# Variants of a minibinder against a Seonamhaeicola RNA polymerase sigma-70 factor (ECF subfamily)

Target sequence: MNPREILFEIRNKNHLAFKELFQEHYFELVVYANQYLFDKGLSEDIVQDVYVCLWEKAETIEIKTSLKAYLYAMVRNQCLNKLKALKISYTDDVFILDYANKNVQTPYTLEDNNKQILYQRVLESIESLPNKMKLIVKLRFVNDYQYKEIANELNISVNTVKTQLKRAKVKLAQFVLFTTTFILTILQF

Starting binder sequence: MTRREREARAARRALRRVDRMVDAGAPPADIERALRRVRRLLRPIMTPGQREQAAVLAILGELQQ

Structure prediction before any mutation:
Amino acid sequence: MNPREILFEIRNKNHLAFKELFQEHYFELVVYANQYLFDKGLSEDIVQDVYVCLWEKAETIEIKTSLKAYLYAMVRNQCLNKLKALKISYTDDVFILDYANKNVQTPYTLEDNNKQILYQRVLESIESLPNKMKLIVKLRFVNDYQYKEIANELNISVNTVKTQLKRAKVKLAQFVLFTTTFILTILQF
Amino acid sequence: MTRREREARAARRALRRVDRMVDAGAPPADIERALRRVRRLLRPIMTPGQREQAAVLAILGELQQ
């Protein structure tokens, strides 16, 4: 479904179209927000607020390039506003150190058992992977290595890295799928 | 300037580049590639808990694609 079709359906209050948009982009946007906030809970709150805003204001929104780019811009603006509310100077060259040094924690991650269950299931699924695949997944997602760097580190081809990551994605998706349906119902999108 | 300060400045510059890409309407794939670089630059200044959360989020984001 192209972005204009999705926006049209949201304007007509089509809950299924909105749910599909939510499912397609939610965690990508949370990853983006987390690069400002370093807090899973705050980052999820920001993204949820952005989706609520999209739902409520769909009639006034114009998207000239892509809905995803528009969502990135909304998330960033909300993150910057949050940093300002926390008295963190986002114009400072080292604002990241200021925020990391402030002991800001949201307690709602402790109160949201379903989100905590999803995160724990992902961690468990990584540990259940075959050893070689597990190492490649950790280098990719914990250490943020590029494919070439993983290949060099493990003395394997880049194609082998890609194949192993593709297979890992299938295994992790199967594991997470059992819990994703449950979590998305609770998130009410 | 300390090592942590250099790392923070590098991460901020990379994030500012993403900001400009977003403002310019860059393709989402280009934005996502730039964000992976930002995450890598942020990793040394994160706590272990923050790194774990970031990794789980990145995996969940990958699974959506």
């Amino acid at each position: 479904m192209n972005p204009r079709e999705i926006l049209f359906e949201i304007r007509n209050k089509n809950h299924l179209a909105f749910k599909e948009l939510f499912q397609e982009h939610y965690f990508e946007l949370v990853v983006y927000a987390n690069q400002y906030l370093f807090d899973k809970g705050l980052s999820e709150d920001i993204v949820q607020d952005v989706y609520v805003c999209l739902w409520e204001k769909a009639e006034t929104i114009e998207i000239k390039t892509s809905l995803k780019a528009y969502l990135y811009a909304m998330v960033r603006n909300q993150c910057l506003n949050k940093l300002k509310a926390l008295k963190i100077s986002y114009t400072d060259d080292v604002f990241i150190l200021d925020y990391a040094n402030k002991n800001v924690q949201t307690p709602y991650t402790l109160e949201d058992n379903n989100k905590q269950i999803l995160y724990q299931r992902v961690l468990e699924s990584i540990e259940s992977l075959p050893n070689k695949m597990k190492l490649i997944v950790k280098l990719r997602f914990v250490n943020d290595y590029q494919y070439k760097e993983i290949a060099n580190e493990l003395n394997i081809s880049v194609n082998t890295v890609k194949t192993q990551l593709k297979r890992a994605k299938v295994k992790l998706a199967q594991f997470v799928l059992f819990t994703t349906t449950f979590i998305l119902t609770i998130l009410q999108f | 300037m300390t090592r942590r300060e250099r790392e923070a400045r590098a991460a901020r510059r990379a994030l500012r580049r993403v900001d400009r890409m977003v403002d310019a309407g860059a393709p989402p794939a280009d934005i996502e590639r730039a964000l992976r670089r930002v995450r890598r630059l942020l990793r040394p200044i994160m706590t272990p808990g923050q790194r774990e959360q970031a990794a789980v989020l990145a995996i969940l984001g990958e699974l959506q694609q």

All structures and outcomes described here are computed predictions, not measurements.

1. Variant L35A/L57V has a predicted affinity far below that of the parent sequence (the best design so far, here the starting binder). Binder L35 rests against target Y32, Q35 and Y72, and binder L57 against target V30, N34 and Y119. The variant cannot be placed reliably, perhaps because smaller side chains underfill these patches.

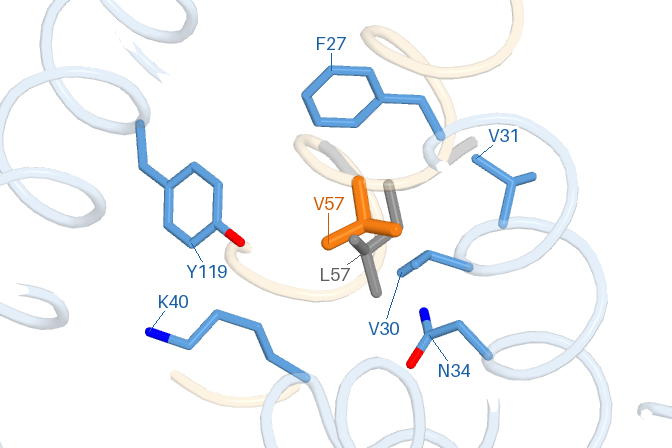
Binder swap L57V near target V30, N34 and Y119, with the old side chain gray, the new one orange and target residues blue. Only one of the repeated predictions is pictured each time, with dashes for its possible hydrogen bonds; the discussion ignores those that don't recur across predictions.

2. Relative to the parent sequence, V22D/R43Y is predicted to strongly disfavor complex formation. Binder V22 contacts target Y72 and A73, while binder R43 hydrogen-bonds to the backbone of target V142. No dependable complex emerges. Putting a charge on a nonpolar patch and removing arginine's hydrogen bond are both plausible costs.

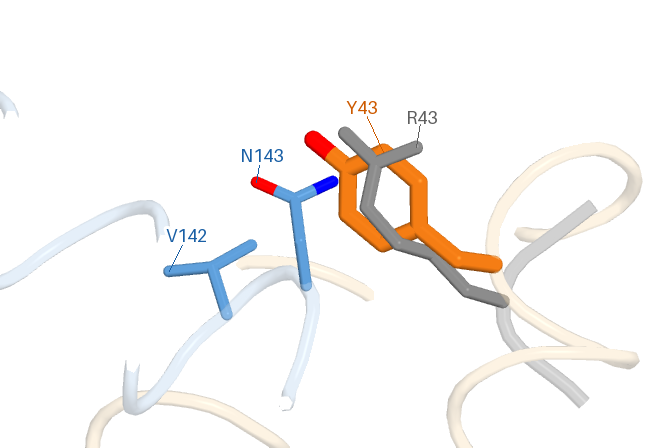
Binder swap R43Y beside target V142 and N143.

3. The pair L42R/E62D counts as a gain in predicted binding. In helix 2, binder R42 keeps leucine's contacts with target Q35 and F38 and gives up I96, but hydrogen-bonds to Q35 and forms a salt bridge with target D93. Binder D62 meets target F141 and K169 as glutamate does. The new polar bonds suggest R42 as the cause, although neither swap is tested alone. Both are carried forward.

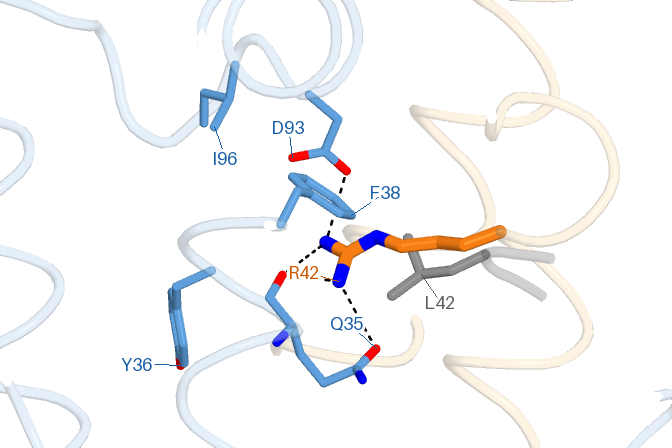
Binder swap L42R among target Q35, F38, D93 and I96.

4. The modelled affinity of variant E5L/R43T, compared with that of the parent sequence, is much lower. Binder E5 only grazes target V94, whereas binder R43 bonds to the backbone of target V142 and N143 and pairs with D144. The variant's placement is uncertain, but threonine presumably lacks the reach and charge for those interactions.

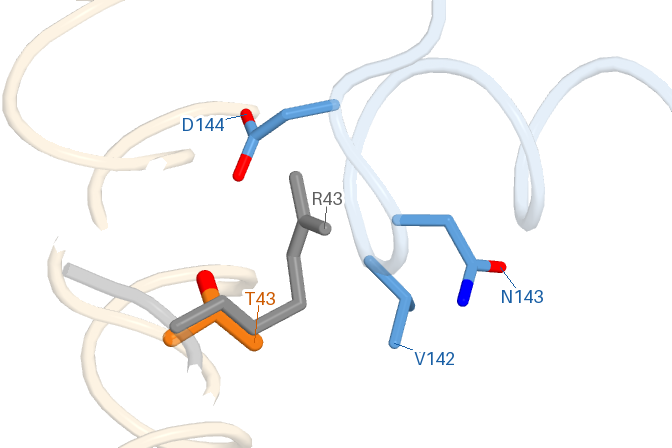
Binder swap R43T beside target V142, N143 and D144.

5. Consider V22I/L60I, which is predicted to worsen binding. Binder I22 keeps target Y72 and trades A73 for Y32 and A69. Binder I60 keeps target F27 and V122 but loses L118, and its helix 3 neighbors also shed contacts. Branching near the backbone may fit this surface less well.

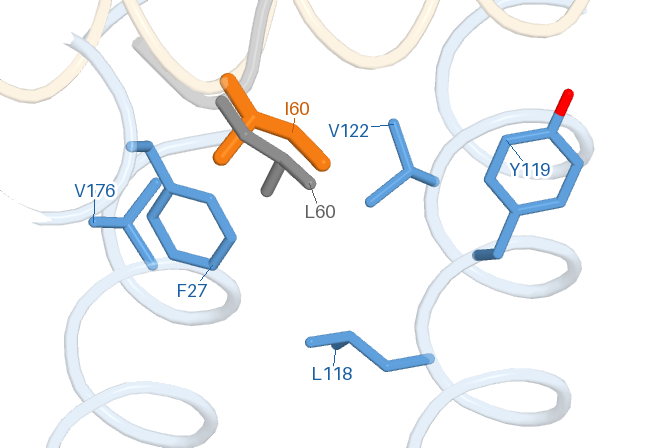
Binder swap L60I among target F27, L118 and V122.

6. With L60V/Q64R, the binder ranks far below the parent sequence in predicted binding. Binder V60, like isoleucine, loses target L118. Binder Q64 hydrogen-bonds to the backbone of target Q23, Y26 and F27; arginine retains only the Q23 bond and touches target V176. The compact amide probably suits this stretch of backbone better, though either swap may contribute.

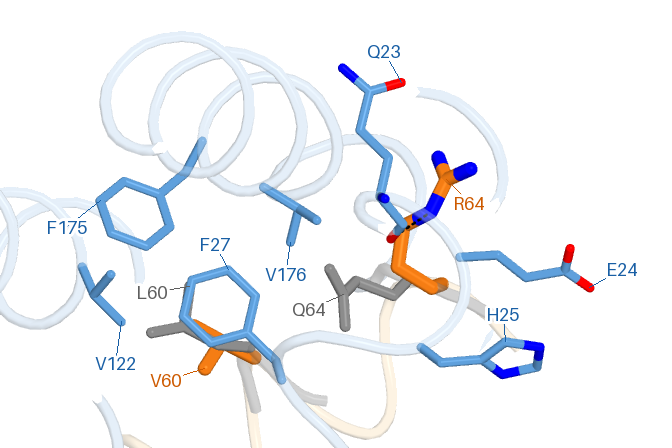
Binder swaps Q64R and L60V near target Q23, F27, V122 and V176.

7. Variant E32Q/G61A increases predicted affinity relative to the parent sequence. Binder E32 has no stable partner, but Q32 hydrogen-bonds to target Y72 and the backbone of target E28, and removing the charge may ease repulsion from E28. Binder A61 settles against target F27 and E28, which glycine hardly reaches. Either swap could help, and both are kept.

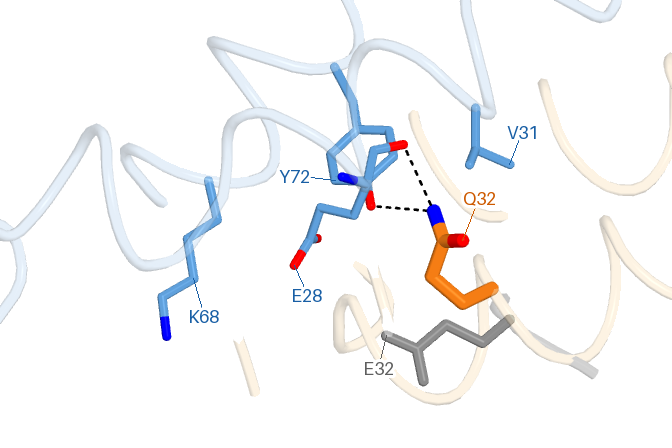
Binder swap E32Q near target E28, K68 and Y72.

8. Relative to the parent sequence, L35F/D62E greatly disfavors the modelled complex. Binder position 35 still contacts target Y32 and Q35, and position 62 still meets target F141 and K169, so the direct contacts do not explain the drop. Binder V22, P28 and Q32 each lose an interaction, hinting that the bulkier ring displaces its surroundings.

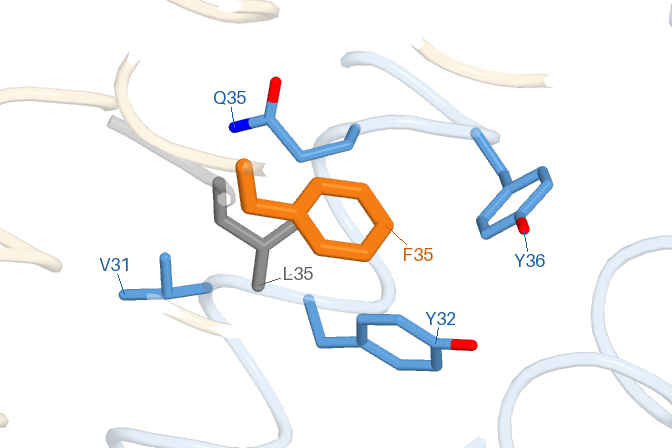
Binder swap L35F beside target Y32 and Q35.

9. The pair D19P/A54V counts as a large loss in predicted binding. Binder D19 hydrogen-bonds to target Y32, Y36 and R76, while binder A54 only brushes target N34. No reliable bound structure results. Proline removes the carboxylate and may distort helix 1, but an effect of valine cannot be excluded.

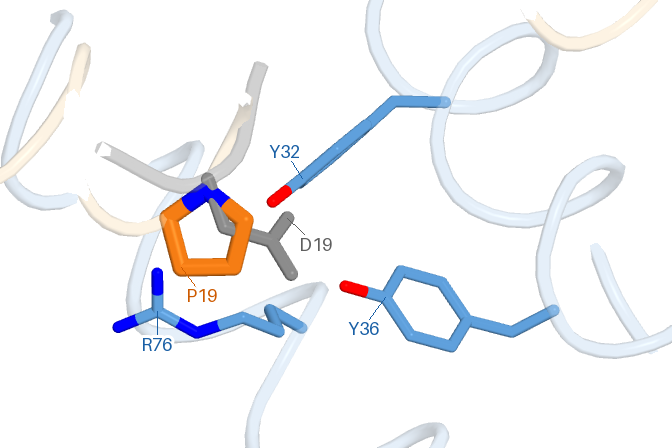
Binder swap D19P, laid onto the parent's pose, near target Y32, Y36 and R76.

10. The computed affinity of variant Q53E/Q64L is far lower than that of the parent sequence. Both glutamines bond to the target backbone, binder Q53 at K40 and binder Q64 at Q23, Y26 and F27. The variant has no well-defined binding mode, possibly because neither new side chain can donate a hydrogen bond.

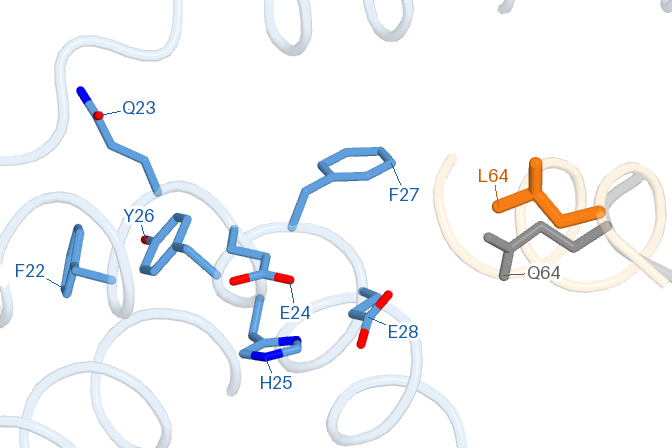
Binder swap Q64L beside target Q23, Y26 and F27.

11. Consider E5M/R39Y, which is expected to weaken binding sharply. Binder position 5 contributes little contact before or after. Binder R39 forms a salt bridge with target D144, whereas tyrosine merely skims target Q35 and V142. The lost charge pair is a likely cost, even though binder R40 now pairs with D144.

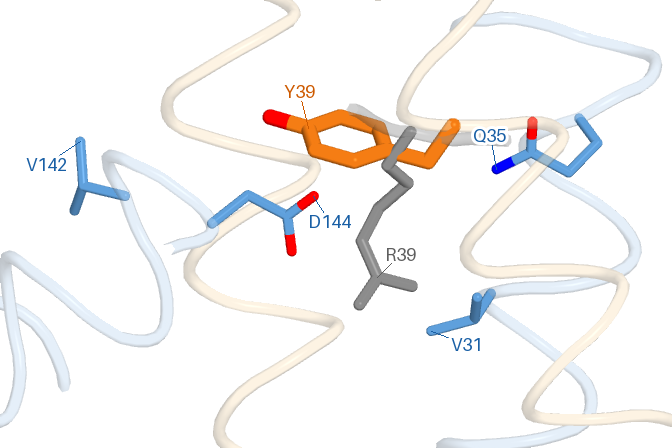
Binder swap R39Y near target Q35, V142 and D144.

12. With E5Q/E52Q, the binder ranks above the parent sequence in predicted binding. Local contacts do not explain this: binder position 5 still grazes target V94, and position 52 still lies on target L123. Elsewhere, binder L63 and Q64 gain contacts while L57, I59 and L60 lose some. Neutral amides may be better tolerated beside nonpolar residues. Both swaps are carried forward.

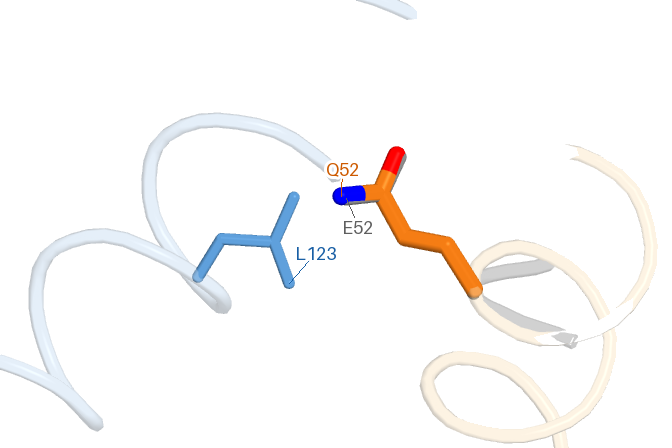
Binder swap E52Q beside target L123.

13. Variant T47I/L57A has greatly decreased predicted affinity relative to the parent sequence. Binder T47, in a loop, touches target N101, and binder L57 sits against target V30, N34 and K40. As with the variant containing L57V, no trustworthy complex is obtained. This suggests that leucine's bulk matters, although neither variant isolates it.

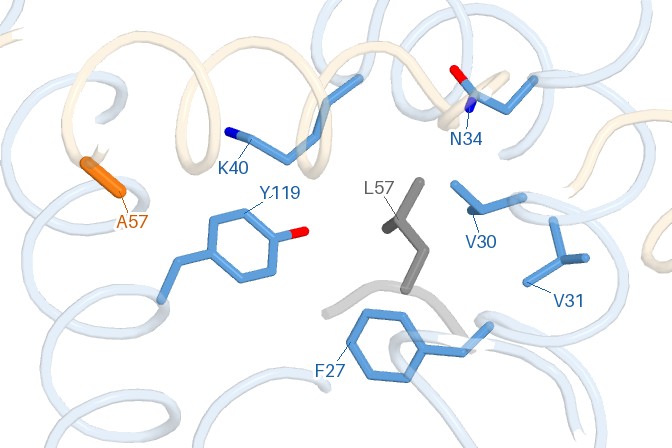
Binder swap L57A, laid onto the parent's pose, near target V30, N34 and K40.

14. Relative to the parent sequence, R12K/Q53N is predicted to disfavor complex formation. Binder K12 preserves arginine's bond to the backbone of target Y90 and its salt bridge with target D93. Binder N53 still touches target K40 but loses the backbone hydrogen bond, so the shorter amide may be responsible.

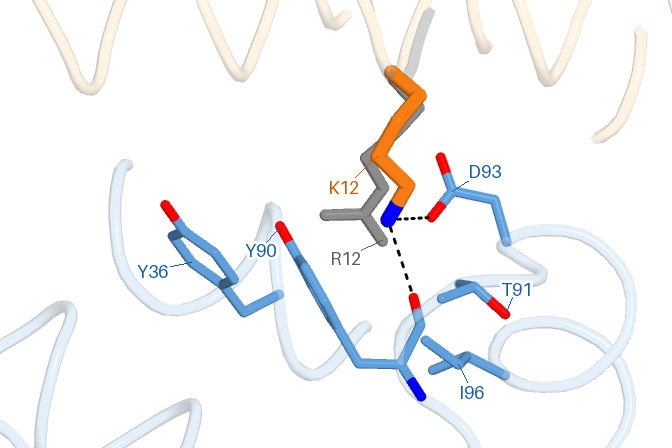
Binder swap R12K near target Y90 and D93.

15. The pair R42K/D62E amounts to a major setback for predicted binding. Binder R42 bonds to target Q35 and D93, and binder D62 now forms a salt bridge with target K169. The variant's position on the target is unresolved. Lysine may be unable to reproduce arginine's spread of hydrogen bonds, but D62E, shared with variant 8, may also contribute.

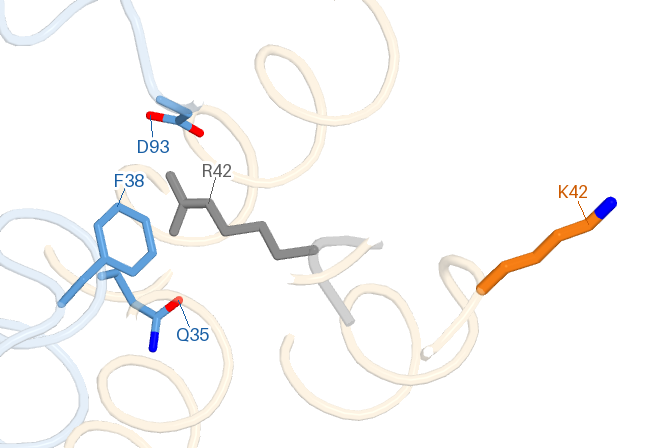
Binder swap R42K, laid onto the parent's pose, near target Q35, F38 and D93.

16. The modelled affinity of variant R12M/R36D is much lower than that of the parent sequence. Binder M12 lies against target Y90, D93 and I96 without arginine's polar bonds. Binder D36 turns a like-charge approach to target R140 into a salt bridge, but forfeits the bridge to target D144. The new pairing apparently cannot offset the combined losses.

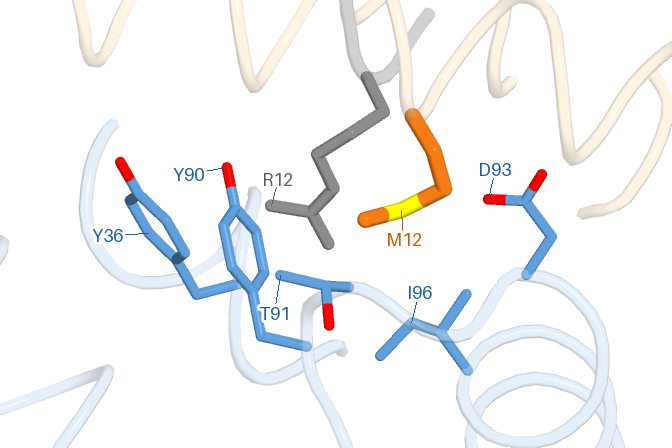
Binder swap R12M near target Y90, D93 and I96.

The best design overall is variant 12, which carries E5Q, E32Q, L42R, E52Q, G61A and E62D and is predicted to bind far better than the starting binder.

Final binder sequence: MTRRQREARAARRALRRVDRMVDAGAPPADIQRALRRVRRLRRPIMTPGQRQQAAVLAILADLQQ

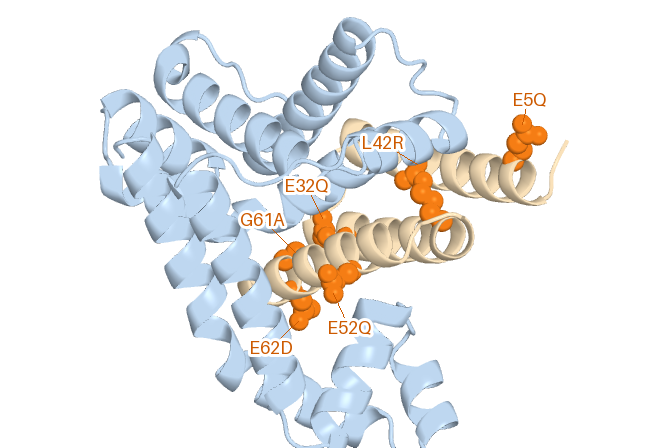
The final complex, with the target pale blue, the binder pale orange and side chains that differ from the start as orange spheres.

Because all swaps come in pairs, preferences at single positions are inferences. The predictions favor arginines facing the target's acidic residues: binder R12 and R42 at target D93, and binder R36, R39 and R43 around target D144. They also favor polar groups with the reach to form hydrogen bonds, namely glutamine at binder positions 32, 53 and 64 for the target backbone, and aspartate at 19 for target Y32 and Y36.

Nonpolar contacts appear sensitive to size and shape. The predictions favor binder V22 and L35 against target Y32, and binder L57, L60 and A61 along the surface formed by target F27, V30 and Y119. The favored design also has neutral glutamines at binder positions 5 and 52, and aspartate at 62 beside target K169. They argue against resizing or rebranching these leucines, replacing the interface arginines even with lysine, altering Q53 or Q64, adding charge at 22, or placing proline at 19.